# Antibody substitutions at the Glu-Lys-Glu loop of a Cellvibrio DUF5329 protein

The starting design was an antibody Fv that sat across a charged loop and an adjoining hydrophobic patch on a DUF5329 domain-containing protein from an unclassified Cellvibrio. All structures and effects described here came from computational prediction, and none was measured.

Target sequence: MKHILSLVLLSLCFATHAEDLDLSTKQEIEHLFNYLKDSGCEFNRNGTWYGSSEAVNHLRKKYDYLVGKGMLTSSEAFIQKAASESSMSGKPYQVKCAEKEVVLSSLWFTAELKKYRNSHSR

Starting Fv: VH: EVQLQQSGAELVRPGASVKLSCTASGFDFTDGSMHWVKQRPEQGLEWIGRIDTDSGTTRYAPKFQDKATITADTSSNTAYLQLSSLTSEDTAVYYCTRRALYTTGLVDYWGQGTTLTVSS VL: DIQMTQTTSSLSASLGDRVTISCRASQDIGGMLNWYQQKPDGTVKLLIYYASRLQSGVPSRFSGSGSGTDYSLTISNLEQEDIATYFCQQQYDIRSTFGGGTKLEIK

The predicted pose of the binder on its target:
Amino acid sequence: MKHILSLVLLSLCFATHAEDLDLSTKQEIEHLFNYLKDSGCEFNRNGTWYGSSEAVNHLRKKYDYLVGKGMLTSSEAFIQKAASESSMSGKPYQVKCAEKEVVLSSLWFTAELKKYRNSHSR
Amino acid sequence: EVQLQQSGAELVRPGASVKLSCTASGFDFTDGSMHWVKQRPEQGLEWIGRIDTDSGTTRYAPKFQDKATITADTSSNTAYLQLSSLTSEDTAVYYCTRRALYTTGLVDYWGQGTTLTVSS
Amino acid sequence: DIQMTQTTSSLSASLGDRVTISCRASQDIGGMLNWYQQKPDGTVKLLIYYASRLQSGVPSRFSGSGSGTDYSLTISNLEQEDIATYFCQQQYDIRSTFGGGTKLEIK
Repeated sequence: MKHILSLVLLSLCFATHAEDLDLSTKQEIEHLFNYLKDSGCEFNRNGTWYGSSEAVNHLRKKYDYLVGKGMLTSSEAFIQKAASESSMSGKPYQVKCAEKEVVLSSLWFTAELKKYRNSHSR
Repeated sequence: EVQLQQSGAELVRPGASVKLSCTASGFDFTDGSMHWVKQRPEQGLEWIGRIDTDSGTTRYAPKFQDKATITADTSSNTAYLQLSSLTSEDTAVYYCTRRALYTTGLVDYWGQGTTLTVSS
Repeated sequence: DIQMTQTTSSLSASLGDRVTISCRASQDIGGMLNWYQQKPDGTVKLLIYYASRLQSGVPSRFSGSGSGTDYSLTISNLEQEDIATYFCQQQYDIRSTFGGGTKLEIK
């Protein structure tokens, strides 16, 4: 019984430490997903324009992969590693909103991340 | 290696039309957009409009909506600016520009400019 | 249309000086601002894009800053070849617009 209890505590320590580091980052990234979903903008991936819901689904798959591999340390790392360019073609992801110039996905998300942090920094 | 070669100077009479050309080389013409910019003597730059060379979609500044027509021919890698009902206000240098967005940066090249003189 | 304002139309400075040129947008343009140099012979070149990113081949004495509506171009250690007119351009709206330009002269 003592040895079983010790193993459970060690598991909780690892999970707690990783979860604490990722929690505020998870909240920021979830905001970025909602921002894209609600934008009505189009997202260019490998030369094709996708609607915002389909774009969110694609980026969530990349996010889930990176989280599962322990490869995310920040929201900036998410933007760089998942939301900036295709790993297959190297082509940059782009965002097109109505009546706006096409912009790099990385800049589009970075600008919103700054706005989010400013309104939530207390 | 990237070049935007514009057509030569034009001298035209009021009321005429003119078609200026800009031939591109050294890049994929259908990747990005081509823009036209006007500069009157001793004055600033005015954006006329753009054409997205993959779709043919155009957008114009409101001031040029009824003055300018932008087209492109992907088989010759050439963009065109047609100006109608010319007046002395159209006397200017006209630049074509090439714009494309890459991970490594913004590609933004300018042609040498074409001088248009509208004189009676 | 988004109006771009460069309130200083001309500026004189000495070689080696630090010069700052300002540009204001009529609305928040999210850092989607370019800086161009037009030499006296009419040649136009992109210097800075996205407010602060230096274009390849542009000397590091050029830098850009700003956000929202207020932007600036800074030239450190002014050189003779920097005699030019400098234009800002917003690239936020699909219908782009230029500032009126700032002509830089060397004393």

Numbering is sequential along each chain. Antibody residues are marked HC (heavy chain) or LC (light chain), and unmarked residues are the target's.

HC Arg59 and LC Arg95 formed salt bridges with Glu99, and HC Arg50 formed one with Glu101. In CDR-L3, LC Ile94 and LC Tyr92 hydrogen-bonded backbone to backbone with Glu99 and Glu101, respectively. HC Leu101, LC Met32 and LC Tyr50 together covered Val103, Leu104 and Leu107. This design served as the first lead.

## The acidic loop and the CDR-H3 edge

The predicted outcome of HC Arg59Ser/LC Arg95Gly for engagement of the target was a loss. Both arginines had paired with Glu99, and neither serine nor glycine can offer a countercharge. The variant could not be placed reliably, plausibly because Glu99 lost both partners at once.

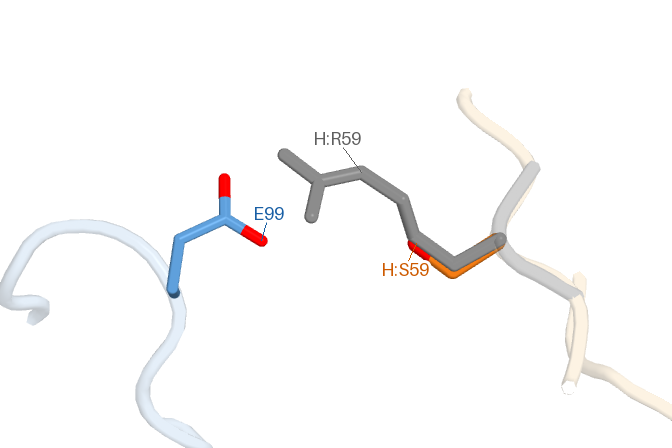
HC Arg59Ser by target Glu99, overlaid on the earlier pose, with the old side chain gray, the new one orange and the target blue. These views use one predicted model apiece and draw its polar contacts as dashes; the description keeps to bonds found in a majority of the models.

The consequence of HC Thr103Met/LC Tyr50Leu/LC Ile94Leu/LC Arg95Leu was weakened binding in the prediction. HC Thr103 had only brushed the target, but LC Tyr50 had lain against Leu104 and Leu107, and LC Ile94 and LC Arg95 had both engaged Glu99. No dependable pose emerged, and no single substitution could be blamed.

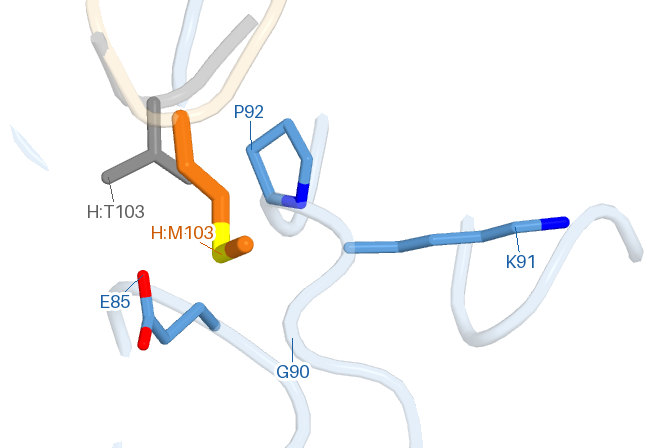
HC Thr103Met near target Glu85, Gly90, Lys91 and Pro92, superimposed on the earlier pose.

With HC Arg50Tyr/HC Tyr102Trp/LC Tyr50His/LC Tyr92Phe, predicted binding suffered. The substitutions removed the arginine paired with Glu101 and altered aromatic rings near Pro92, Leu104 and Lys100. The lost charge was a reasonable suspect, although the new arrangement was too uncertain to check.

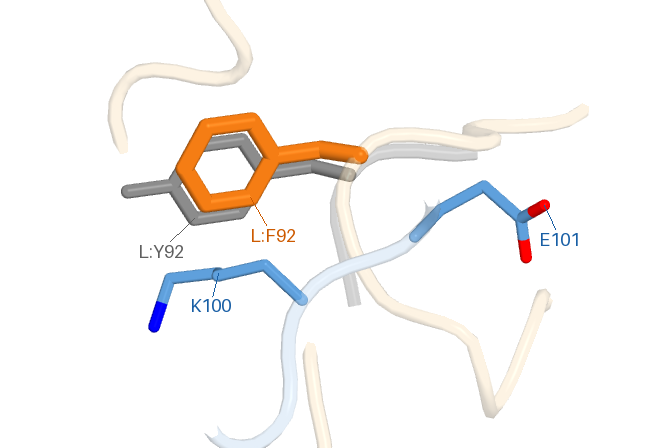
LC Tyr92Phe beside target Lys100 and Glu101, mapped onto the earlier pose.

HC Arg59His/HC Thr103Arg came out as a loss for modelled engagement, with no convincing placement. Histidine is shorter than arginine and mostly neutral, so it probably made a poor partner for Glu99. The new arginine at HC 103 might have reached Glu85, but Lys91 was nearby too.

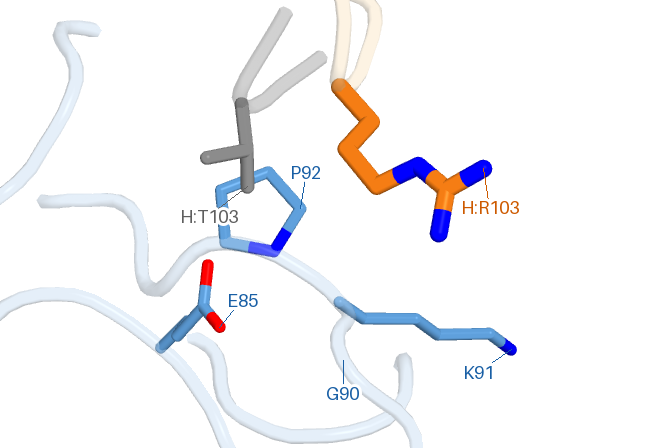
HC Thr103Arg with target Glu85, Gly90, Lys91 and Pro92.

## The light chain against the loop

LC Met32Leu weakened predicted binding by itself. The methionine had rested on Val103, and the leucine variant found no secure pose. Since both are hydrophobic, shape probably mattered: a flexible, unbranched chain can settle where a branched one cannot.

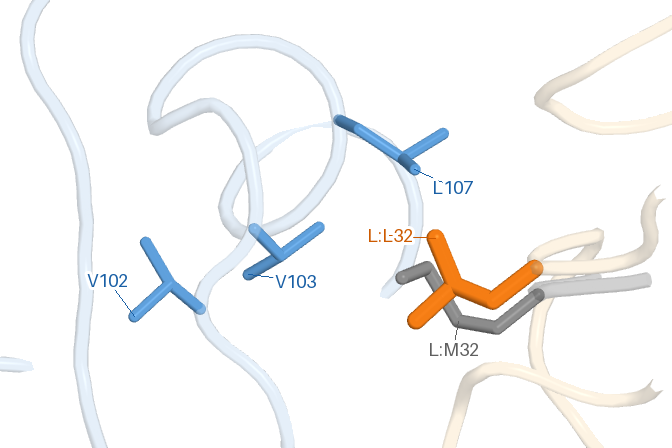
LC Met32Leu with target Val102, Val103 and Leu107.

For HC Arg59Lys/HC Tyr102Asn/LC Gln91Tyr/LC Tyr92Glu, computed binding suffered and the docking was uncertain. Lysine kept the charge facing Glu99, and HC Tyr102 had made little contact. However, a bulky ring replaced the glutamine against Glu101, and an acid replaced the ring on Lys100. Crowding or repulsion near Glu101 may have contributed.

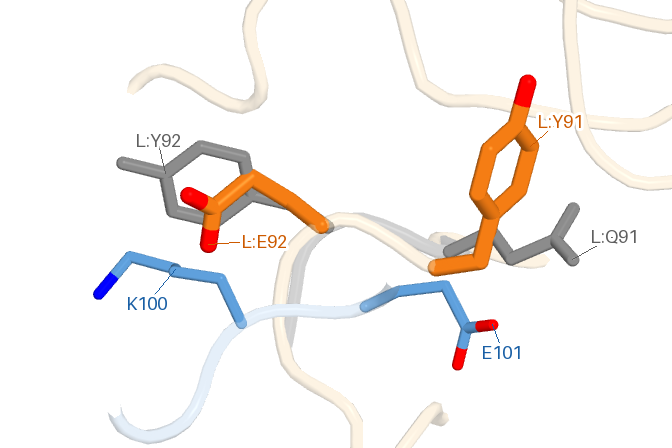
LC Gln91Tyr/LC Tyr92Glu by target Lys100 and Glu101, overlaid on the earlier pose.

The outcome of HC Thr103Val/LC Ile94Arg was a predicted loss. The threonine had been peripheral, whereas the isoleucine had lain directly against Glu99. Arginine might seem a natural partner for that glutamate, but two arginines already served it. No reliable pose resulted, perhaps because the site suited nonpolar packing better than more charge.

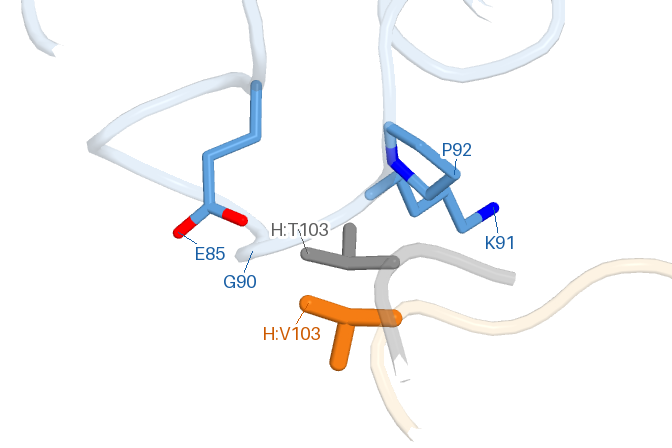
HC Thr103Val near target Glu85, Gly90, Lys91 and Pro92, shown on the earlier pose.

The consequence of LC Ile94Leu was strengthened binding in the model. Leucine kept the backbone hydrogen bond and packing with Glu99 while also reaching Lys100. Moving the branch one carbon outward apparently fitted the aliphatic parts of these charged residues better. The LC Arg95 salt bridge with Glu99 disappeared, so that pairing seemed dispensable. This variant became the current lead, which also suggested that the same leucine had not caused the loss when it appeared in combination.

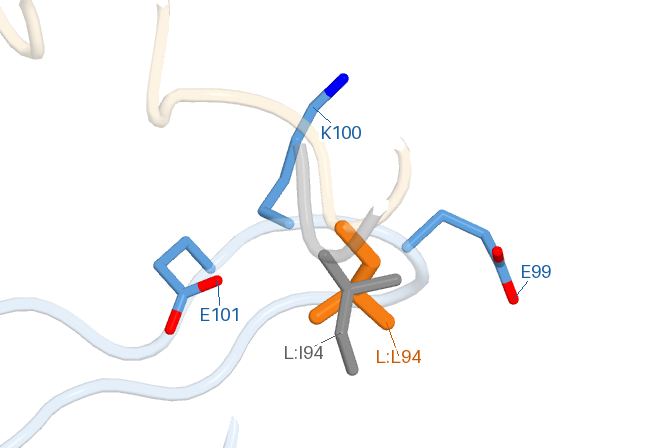
LC Ile94Leu with target Glu99, Lys100 and Glu101.

With LC Leu94Glu, predicted binding suffered badly, and the Fv had no well-defined position. The substitution replaced the packing on Glu99 and Lys100 with a carboxylate close to Glu99 and Glu101. Repulsion probably outweighed any attraction to the lysine.

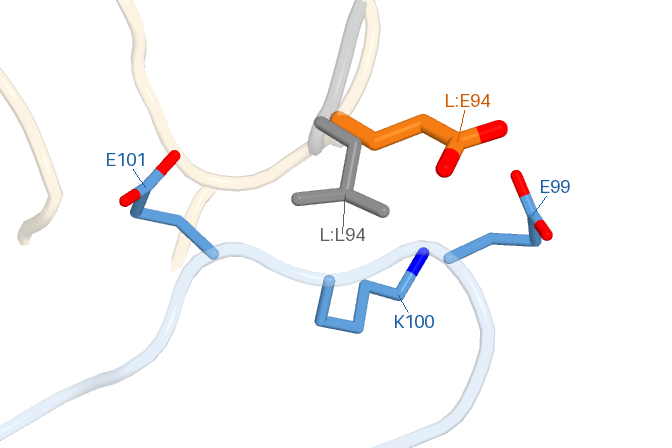
LC Leu94Glu against target Glu99, Lys100 and Glu101, superimposed on the earlier pose.

The modelled outcome of LC Asp93Asn/LC Leu94Trp was a large loss. In the current lead, LC Asp93 formed a salt bridge with Lys100, which neutral asparagine could not preserve. Tryptophan also brought far more bulk to a spot where the backbones met. Either could have accounted for the unresolved pose.

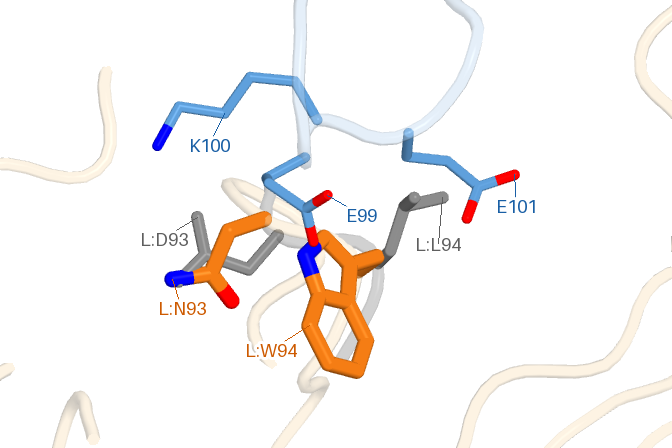
LC Asp93Asn/LC Leu94Trp by target Glu99, Lys100 and Glu101, mapped onto the earlier pose.

LC Gln91Arg alone led to sharply weakened predicted binding. Glutamine had packed against Glu101, so a positive charge looked complementary, yet the variant did not dock convincingly. Glu101 was already paired with HC Arg50, and another long cation may not have had room.

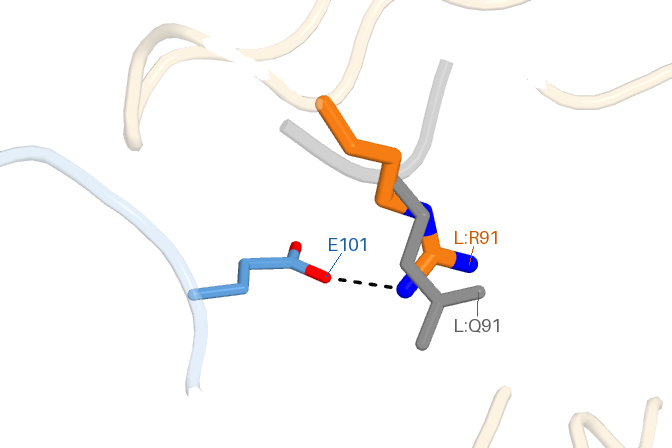
LC Gln91Arg with target Glu101.

On HC Tyr102Arg/LC Tyr92Trp, computed binding suffered heavily. HC Tyr102 had only grazed Pro92 and Leu104, while LC Tyr92 had covered Lys100 and made the backbone bond to Glu101. A larger ring might have disturbed that pairing, but without a trustworthy pose the arginine could not be ruled out.

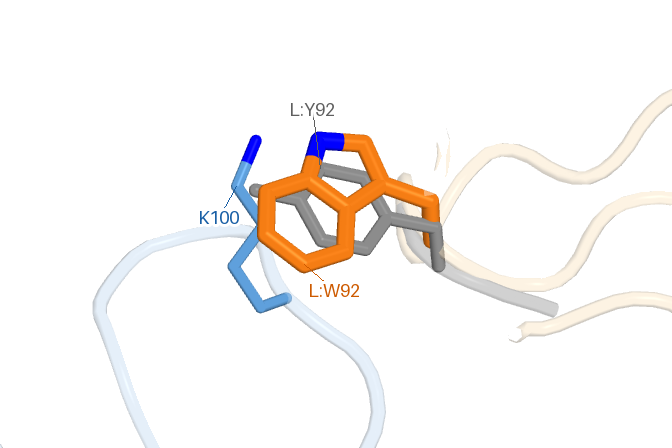
LC Tyr92Trp beside target Lys100, overlaid on the earlier pose.

## The hydrophobic patch, helix and rim

The predicted outcome of HC Leu101Ile/LC Gly30Ile/LC Tyr50Val/LC Gln91Val was a large improvement, and it became the current lead. LC Ile30 packed on Ala111 in the target helix, which glycine had scarcely reached, and LC Met32 gained contact with Glu101.

The other substituted positions gave up contact. HC Ile101 kept Val102 but left Val103 and Leu104. LC Val50 only skimmed Leu107, where tyrosine had covered Val103, Leu104 and Leu107, and LC Val91 drew back from Glu101. Trimming these side chains may have let CDR-L1 seat against the helix, although no substitution was tested alone.

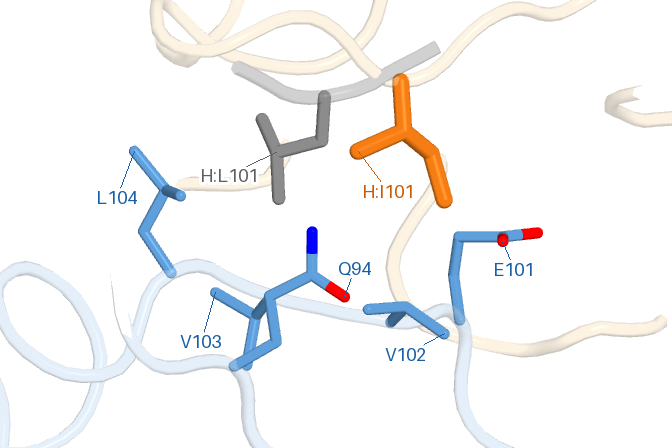
HC Leu101Ile with target Gln94, Glu101, Val102, Val103 and Leu104.

HC Arg99His/LC Gln27Glu strengthened predicted binding further and was carried forward as the current lead. HC Arg99 had by then been pairing with Glu101, and histidine made no lasting target contact. Meanwhile LC Glu27 turned a glancing contact with Lys100 into a salt bridge, and LC Tyr92 gained packing on Val103. Satisfying the lysine may have been worth more than a second arginine on Glu101, though the two effects were not separated.

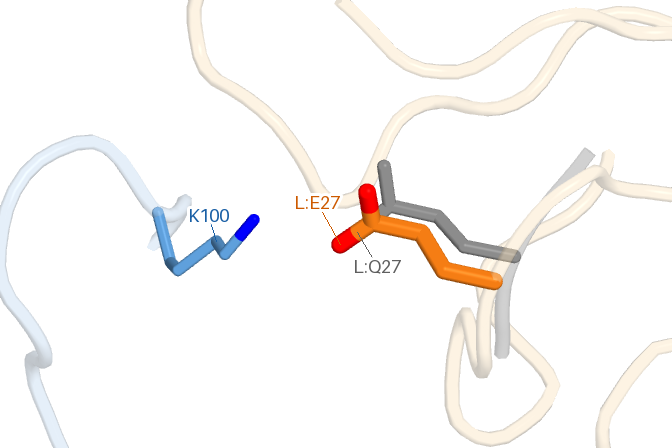
LC Gln27Glu with target Lys100.

With HC Ile101Val/HC Tyr102Asp, modelled binding was essentially unaffected. Valine packed on Val102, which isoleucine now touched only lightly. Aspartate traded the tyrosine's faint contact with Gln94 for one with Leu104, and HC Leu106 gained packing on Glu101. This stretch of CDR-H3 seemed to carry little of the interface, and the current lead stayed unchanged.

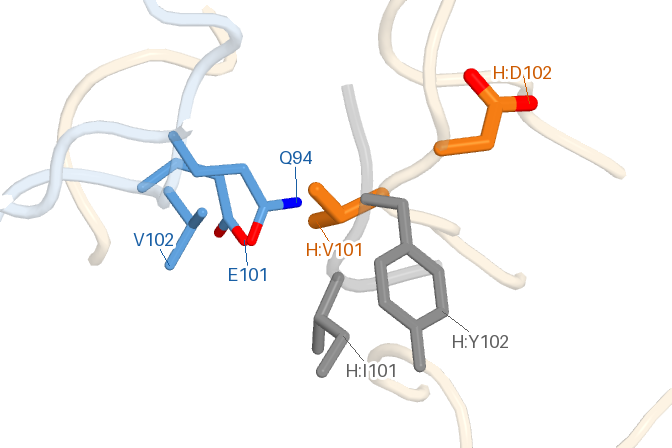
HC Ile101Val/HC Tyr102Asp with target Gln94, Glu101 and Val102.

The outcome of LC Met32Phe/LC Tyr92Glu was a large predicted loss, with no credible pose. Methionine had spanned Glu101, Val103 and Leu107, and tyrosine had covered Lys100 and Val103. A rigid ring and a carboxylate probably suited that shared surface poorly, in keeping with the earlier variants at both positions.

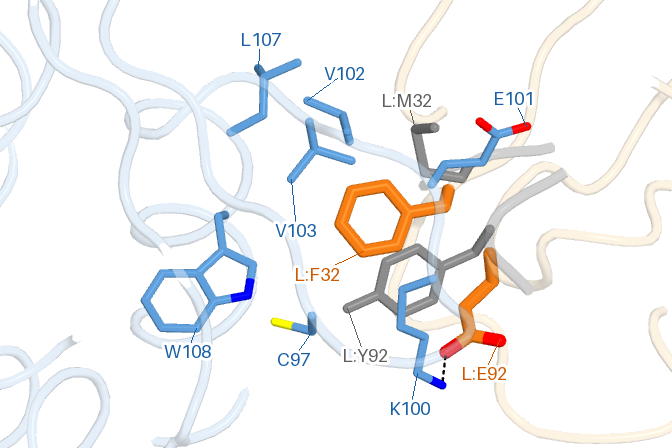
LC Met32Phe/LC Tyr92Glu with target Cys97, Lys100, Glu101, Val102, Val103, Leu107 and Trp108.

The consequence of HC Arg50His/HC Thr103Ala/LC Ile30Gly/LC Asp93Gly was greatly weakened binding in the prediction. HC Arg50 had paired with Glu101, HC Thr103 now packed on Leu104, and LC Ile30 lay across Val103, Leu107, Trp108 and Ala111. LC Asp93 had become marginal. Stripping both a salt bridge and broad hydrophobic packing plausibly explained why no stable placement was found.

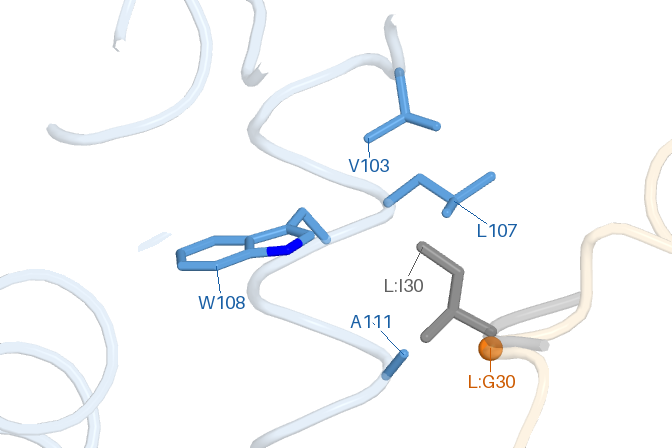
LC Ile30Gly by target Val103, Leu107, Trp108 and Ala111, shown on the earlier pose.

## What this target wants from a binder

The best design overall carried HC Arg99His/HC Leu101Ile/LC Gln27Glu/LC Gly30Ile/LC Tyr50Val/LC Gln91Val/LC Ile94Leu. It was predicted to bind far better than the starting Fv, with a well-defined interface.

Final Fv: VH: EVQLQQSGAELVRPGASVKLSCTASGFDFTDGSMHWVKQRPEQGLEWIGRIDTDSGTTRYAPKFQDKATITADTSSNTAYLQLSSLTSEDTAVYYCTRHAIYTTGLVDYWGQGTTLTVSS VL: DIQMTQTTSSLSASLGDRVTISCRASEDIIGMLNWYQQKPDGTVKLLIYVASRLQSGVPSRFSGSGSGTDYSLTISNLEQEDIATYFCQQVYDLRSTFGGGTKLEIK

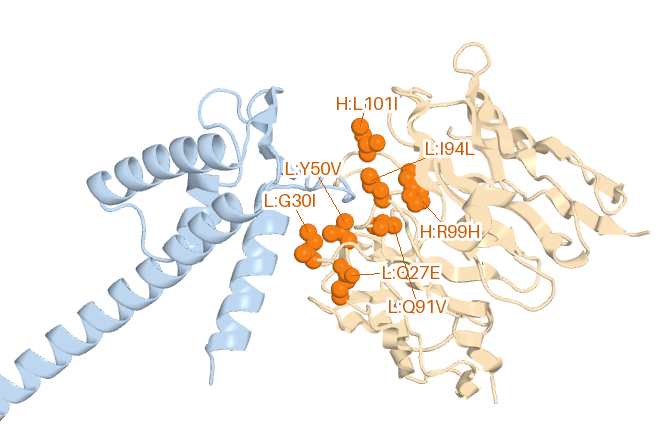
The final complex, with the target pale blue, the binder pale orange and side chains that differ from the start as orange spheres.

The predictions favored matched charges: HC Arg50 for Glu101, HC Arg59 for Glu99, LC Glu27 for Lys100 and LC Asp28 for Lys115. Every variant that replaced either arginine fared worse, though always alongside other substitutions, and LC 28 was never varied.

They also favored CDR-L3 lying backbone to backbone with the loop, with tyrosine at LC 92 and leucine at LC 94 covering the target's side chains. The hydrophobic patch and helix were best served by isoleucine at LC 30 and flexible methionine at LC 32, with HC Thr103 on Leu104. Valines at LC 50 and LC 91 accompanied the large gain while making little contact themselves.

The clearest things to avoid, each disfavored in the predictions as a single substitution, were glutamate at LC 94, arginine at LC 91 and leucine at LC 32. Combined variants also argued against bulky rings at LC 32, LC 91 and LC 94, and against an acid at LC 92. Although the loop was acidic, the models favored a close nonpolar fit along it over additional arginines.